Engineer: How does a small helical binder grip a surface where exposed hydrophobic side chains lie among charged ones? Our target is a peptidase M15B domain-containing protein from Actinomycetes.

The target sequence is: MPSWLSTCRTTAQESTTPNGQIPDASLCELPDGFHLRGDAAAAWARLSAAYKSRFEDQPCLTDGYRDLASQQRLYAVKPGLAAQPGTSNHGWGVAVDLCGGVETFGTDQYVWMLENAERFGWESPAWARSGGSRPEPWHWEYIEGTR

The starting binder, 94 residues long, is: SEEERKELRKVAIAALFNGYKSAYLNDDGKLDINEILEVAEVTISDKQREVFEKYKDKIKKVLEDLLKGAKTKEEALEILRNEMEAVKDGELFF

Structure prediction before any mutation:
Amino acid sequence: MPSWLSTCRTTAQESTTPNGQIPDASLCELPDGFHLRGDAAAAWARLSAAYKSRFEDQPCLTDGYRDLASQQRLYAVKPGLAAQPGTSNHGWGVAVDLCGGVETFGTDQYVWMLENAERFGWESPAWARSGGSRPEPWHWEYIEGTR
Amino acid sequence: SEEERKELRKVAIAALFNGYKSAYLNDDGKLDINEILEVAEVTISDKQREVFEKYKDKIKKVLEDLLKGAKTKEEALEILRNEMEAVKDGELFF
């Protein structure tokens, strides 16, 4: 278990906080400065260890939790790049955007993620896969957090 | 400094990734570099934001130079992906 996880509450919890309005103190901060819901962070840590074993690097993150104000700015800048404010799974702290090869369909990194992420509780949702309605190979979601 | 270079690398990757994402989702392949940088700024940490502001004009120039030779969406995607890999491996364009 990485040391940064020991200060996080990692059990699943019901949330009464609206999408994108979760205080940072209620989320788990990753070493790279992104935030995730505590159970998603614990699952991500296990996935990250396996990924590092395969590729000798941690997954390359470019986003995690996104608050409502940030989602509103993204939507205002380019509506085609962002979900409507209040609807993004980034607003629940259960989604990540990845780089380092995962952002491109068919790379060793992307294929490894497709083959392995689900056993750690993470998935590329069907809409984000090649052939989906809005293909985004970089976008991954914690399964328990997307109900 | 060494710490500043580490943060600059992260900021450069954020800018490049948002360029990649924009090119990927844009059917006509036309890219707005100012828009890309505005999006990148939203996704970085507060610590990285200070470095972003310090180097924003240089990052913009690098993106403009990288992309001016791209004639297709596929070329833009390849250029941005290759540059992200180079920066990740320690080749900073400053």

Analyst: It has to cover the greasy patches while accommodating the charges. All structures here are computed, and each effect is a prediction drawn from them rather than a measurement. We compare each mutant with the reference, the best design so far.

Engineer: What about leucine in place of Phe17, with arginine in place of Glu38? In the binder's first helix, Phe17 lies against the target's Thr62, Asp97 and Trp138; in its second, Glu38 touches target Val77.

Analyst: The pair is predicted to impair binding. Arg38 keeps Val77, but Leu17 meets only Thr62 and Glu103, and binder Tyr20 loses its hydrogen bond to the target's Glu103 backbone. The missing ring may be responsible, though the edits are not separated.

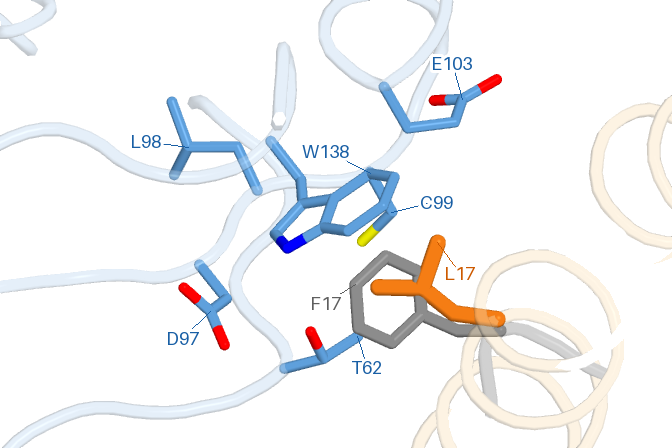
Leucine in place of Phe17 near Thr62, Asp97 and Trp138, with the old side chain gray, the new orange and target residues blue. Dashes in these pictures mark polar contacts in a single prediction; the text goes by what most predictions agree on, which may be fewer bonds.

Engineer: Take lysine in place of Glu35 and serine in place of Glu38. Both glutamates touch target Val77, and Glu35 also reaches Lys78.

Analyst: The calculation disfavors this mutant. Lys35 keeps Val77 but loses Lys78, while Ser38 only grazes Val77. Repulsion between the lysines or the shortness of serine could explain it.

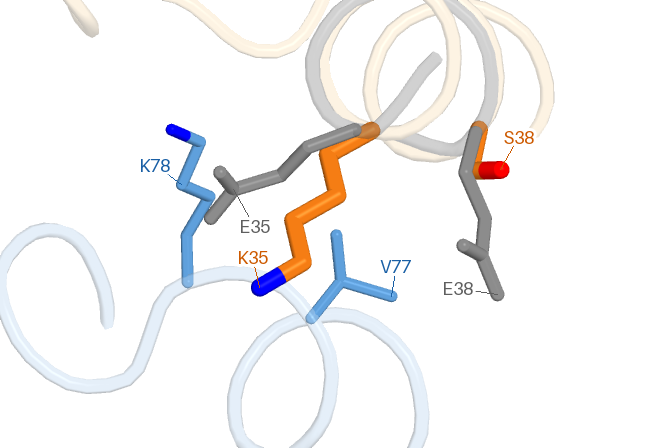
Lysine in place of Glu35 and serine in place of Glu38, beside target Val77 and Lys78.

Engineer: Further along that helix, consider alanine in place of Val42 and aspartate in place of Thr43. Val42 rests on the target's Ser70, Arg73 and Leu74, and Thr43 on Asp63.

Analyst: Together they are predicted to impair binding. Ala42 retains only Arg73. Asp43 forms a salt bridge with target Arg66 but sits near the like charge of Asp63. Lost packing and repulsion are both plausible costs.

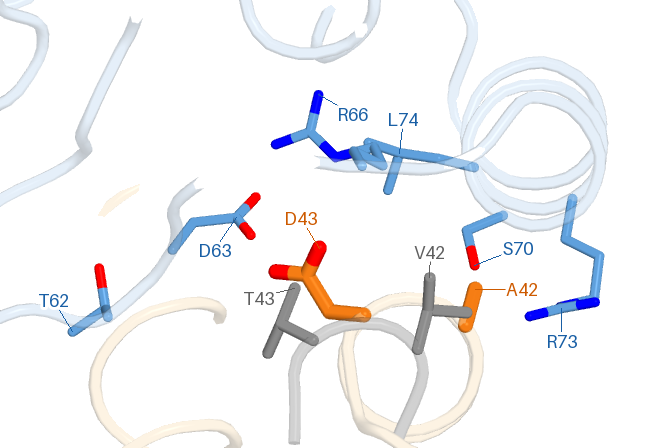
Alanine in place of Val42 and aspartate in place of Thr43, with target Asp63, Arg66, Ser70, Arg73 and Leu74.

Engineer: And valine in place of Leu25, which contacts target Leu81 and Trp138 from the first helix?

Analyst: Predicted binding is about the same. Val25 keeps Leu81 and gives up Trp138. Binder Asn26 gains a hydrogen bond to target Lys78, which may compensate.

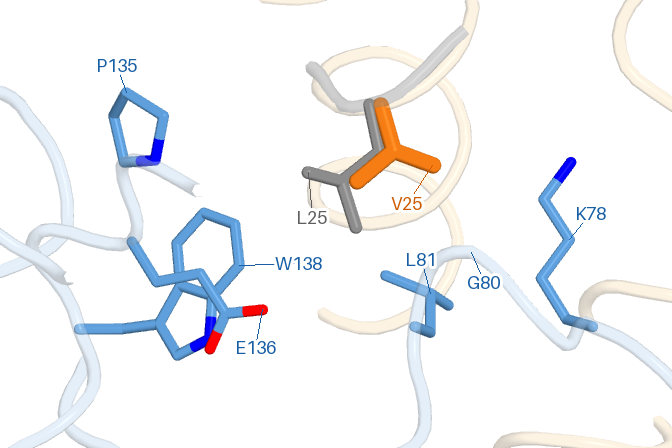
Valine in place of Leu25, near target Lys78, Leu81 and Trp138.

Engineer: Suppose we put isoleucine in place of Val39 and leucine in place of Glu85. Val39 meets target Leu74 and Val77; Glu85, in the fourth helix, skims target Gly100 and Gly101.

Analyst: The calculation is essentially indifferent. Ile39 touches the same residues as valine, and Leu85 finds no lasting partner, so the added hydrophobic bulk seems to offer little.

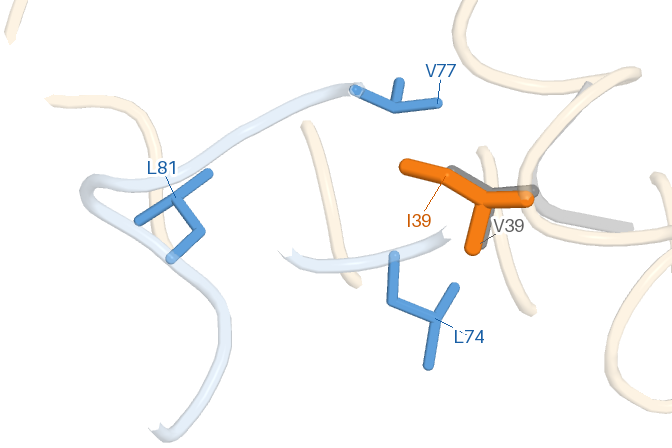
Isoleucine in place of Val39, beside target Leu74, Val77 and Leu81.

Engineer: What does histidine in place of Phe17 do, at the ring's seat against target Thr62, Asp97 and Trp138?

Analyst: It is disfavored by the calculation. His17 hydrogen-bonds to the target's Thr62 and Leu98 backbone, and touches Cys99, Glu103 and Trp138. Those bonds may not repay the cost of stripping water from a polar ring. With the leucine mutant, this suggests a preference for a large nonpolar ring.

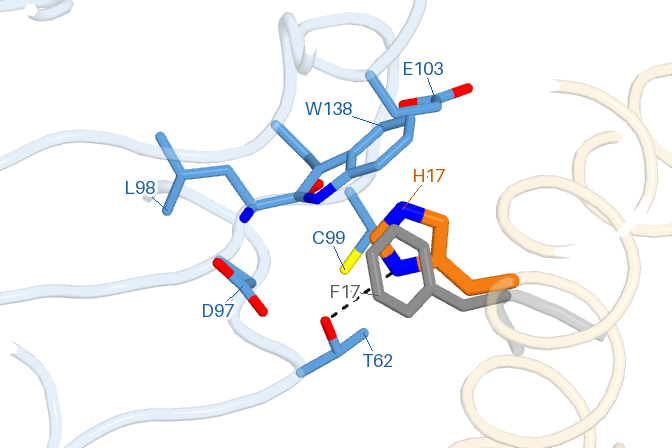
Histidine in place of Phe17, among target Thr62, Asp97, Leu98, Cys99, Glu103 and Trp138.

Engineer: How about serine in place of Glu7, a first-helix residue with no consistent target contact?

Analyst: That edit is predicted to improve binding, and the mutant becomes the reference. Ser7 makes no steady contact either. Elsewhere, binder Glu38 and Lys47 form salt bridges with target Arg73 and Glu29 respectively, and binder Ser45 meets target Gly33. The effect looks indirect, and the contacts do not reveal its cause.

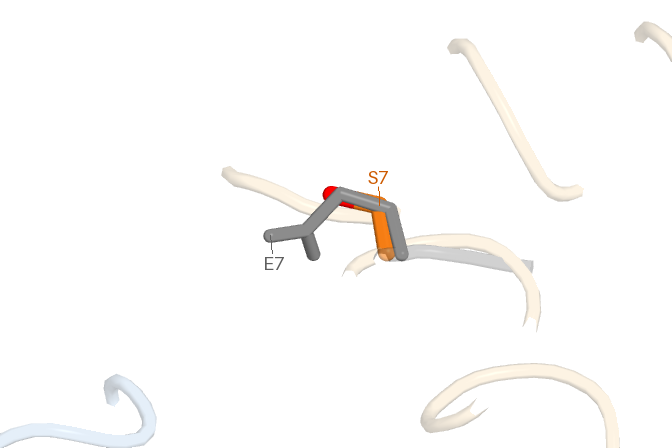
Serine in place of Glu7, with no target residue close enough to draw.

Engineer: Then threonine in place of Met84, which reaches from the fourth helix to target Glu103?

Analyst: Binding is predicted to be impaired. Thr84 has no stable hold on the target, and binder Phe17 trades target Asp97 for Leu98 and Cys99. Threonine is probably too short to span the gap.

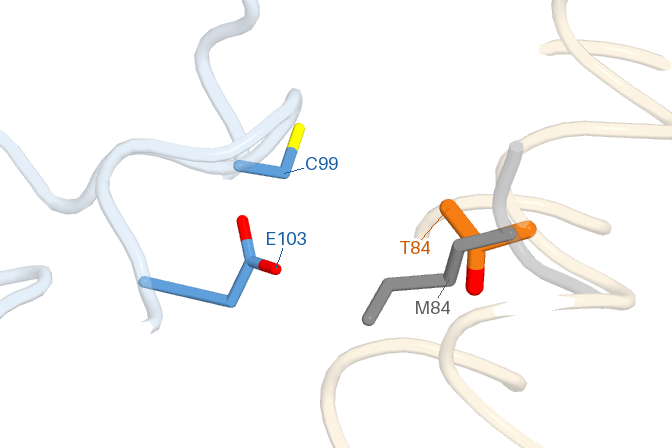
Threonine in place of Met84, near target Cys99 and Glu103.

Engineer: What of aspartate in place of Glu35, the neighbor of target Val77 and Lys78?

Analyst: It leaves predicted binding roughly unchanged. Asp35 keeps Val77 and loses Lys78, so that contact appears dispensable, at least while the negative charge remains.

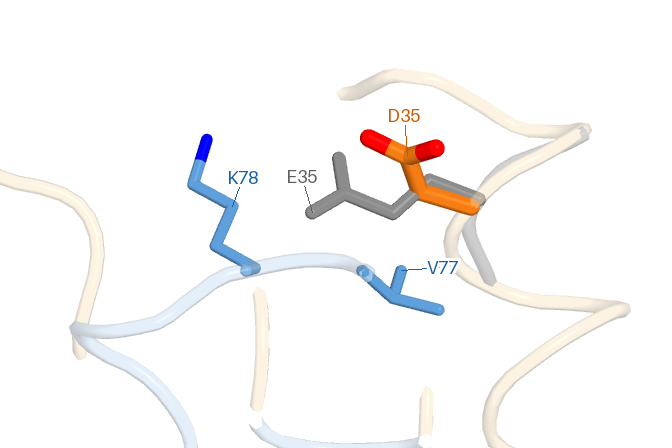
Aspartate in place of Glu35, beside target Val77 and Lys78.

Engineer: Consider arginine in place of Tyr24, whose ring lies against target Phe105 and Trp138 from the first helix.

Analyst: The calculation neither favors nor disfavors it. Arg24 keeps both partners, perhaps because its long chain and flat guanidinium group can also lie against aromatic rings.

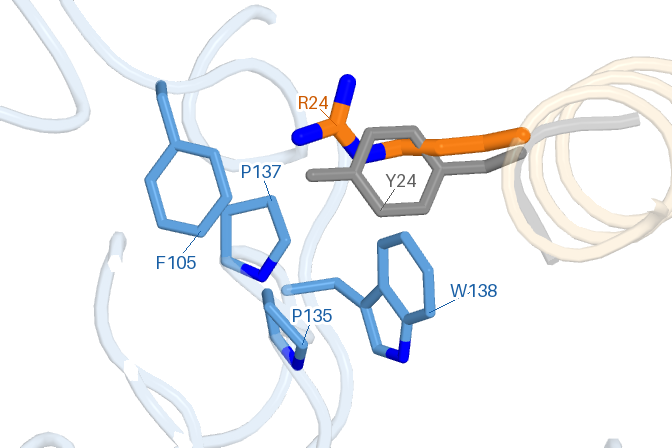
Arginine in place of Tyr24, near target Phe105, Pro137 and Trp138.

Engineer: And arginine in place of Leu25, next to target Leu81 and Trp138?

Analyst: Little changes in predicted binding. Arg25 keeps Leu81, loses Trp138, and gains a salt bridge with target Glu136 and a hydrogen bond to the Pro135 backbone. It also approaches the positive Arg134, so gains and costs may cancel.

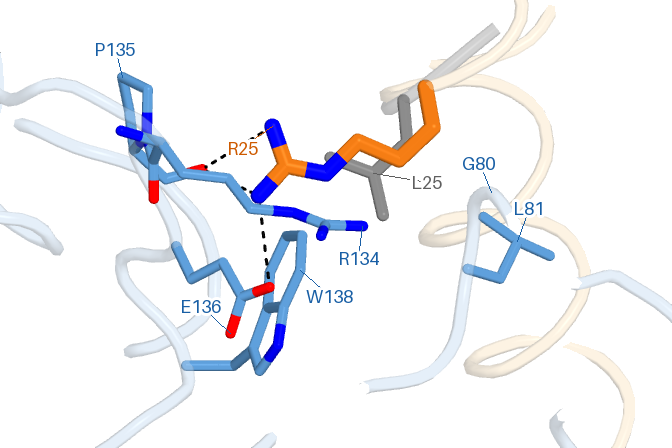
Arginine in place of Leu25, among target Leu81, Arg134, Pro135, Glu136 and Trp138.

Engineer: What happens with isoleucine in place of Val42, against target Ser70, Arg73 and Leu74?

Analyst: The calculation favors it, so Ile42 joins Ser7 in the reference. Its partners are unchanged, and binder Glu38 loses its salt bridge with target Arg73. The extra carbon probably fills the space better, consistent with the alanine mutant's lost packing.

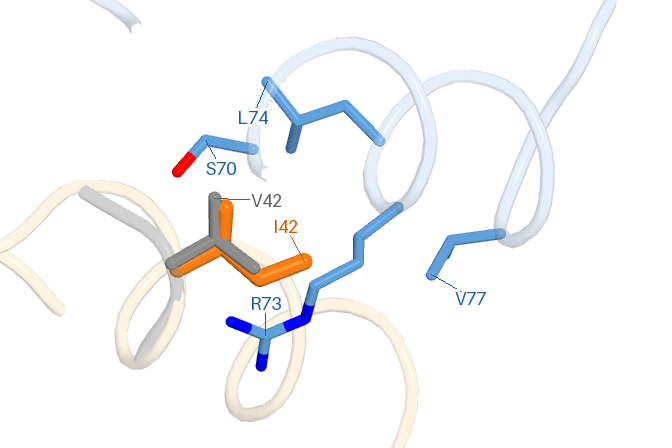
Isoleucine in place of Val42, with target Ser70, Arg73, Leu74 and Val77.

Engineer: Take phenylalanine in place of Tyr24 with proline in place of Ser45. Tyr24 here touches target Pro137 and Trp138. Ser45, in a loop, meets target Gly33 and Phe34 and hydrogen-bonds to the Asp32 backbone.

Analyst: This mutant is predicted to improve binding, and both edits enter the reference. Phe24 adds target Phe105 to its partners. Pro45 keeps Gly33 and Phe34 without the hydrogen bond, while binder Lys47 moves from target Glu29 to Asp32. Snugger ring packing or a stiffer loop could help, but neither edit can be credited alone.

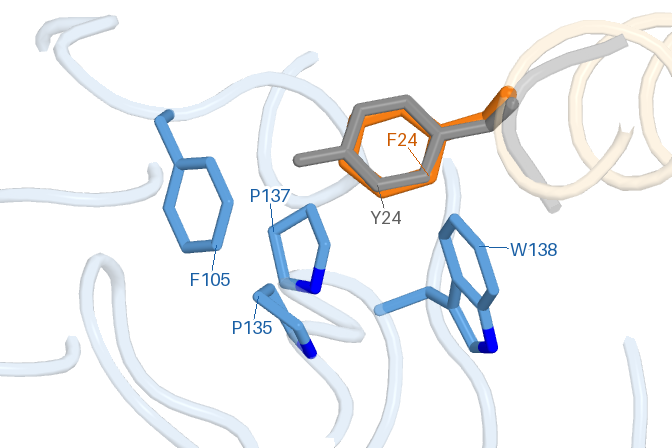
Phenylalanine in place of Tyr24, near target Phe105, Pro135, Pro137 and Trp138.

Engineer: What about histidine in place of Gln48, which brushes target Asp32 from the third helix?

Analyst: No real change in binding is predicted. His48 is just as marginal a neighbor of Asp32, so the position probably contributes little.

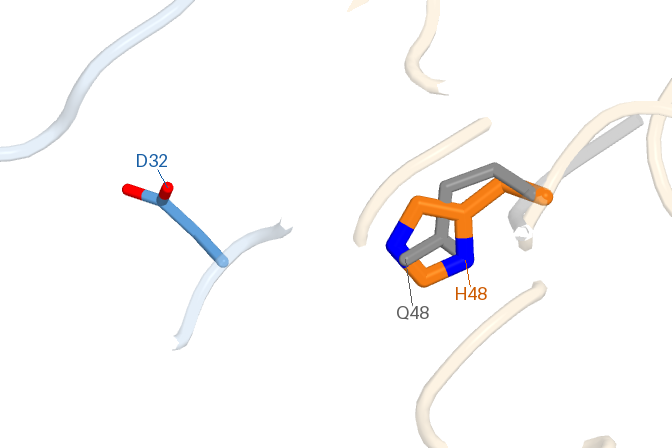
Histidine in place of Gln48, near target Asp32.

Engineer: And phenylalanine in place of Tyr20? That first-helix tyrosine lies against target Glu103 and hydrogen-bonds to Thr104.

Analyst: It is predicted to impair binding severely. Phe20 keeps no steady contact, and the binder shifts: its Phe17 leaves target Trp138, and its Phe24 leaves Phe105 and Pro137. Since only a hydroxyl is removed, that group's hydrogen bond likely holds the helix in position.

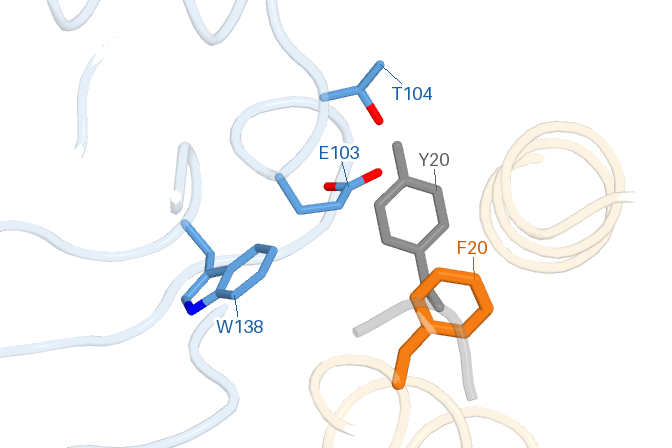
Phenylalanine in place of Tyr20, with target Glu103, Thr104 and Trp138.

Engineer: Which design comes out best?

Analyst: The one carrying Ser7, Phe24, Ile42 and Pro45. It is strongly favored over the start by the calculation, and its interface is confidently predicted.

Its sequence is: SEEERKSLRKVAIAALFNGYKSAFLNDDGKLDINEILEVAEITIPDKQREVFEKYKDKIKKVLEDLLKGAKTKEEALEILRNEMEAVKDGELFF

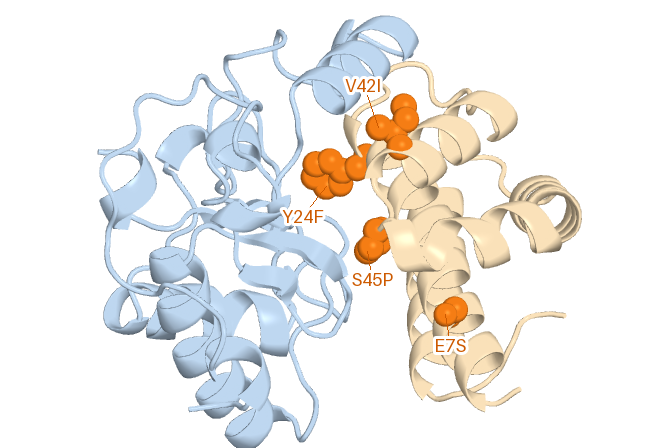
The final complex, with the target pale blue, the binder pale orange and side chains that differ from the start as orange spheres.

Engineer: So what does this target want from a binder?

Analyst: The predictions favor a first helix with tyrosine at 20, bonded to target Thr104, and a large nonpolar ring at 17, between target Thr62 and Trp138. They also favor isoleucine at 42 against target Leu74, and methionine's reach at 84 toward target Glu103. Phe24 and Pro45 are supported as a pair, and Ser7 for unclear reasons. Binder positions 24, 25 and 48 tolerate some variety, and either acid serves at 35.

They argue against removing the Tyr20 hydroxyl, putting histidine at 17 or shortening Met84. Leucine at 17, lysine at 35, arginine or serine at 38, alanine at 42 and aspartate at 43 are suspect, though each appears only in a paired edit. New polar contacts alone are no guarantee of better predicted binding.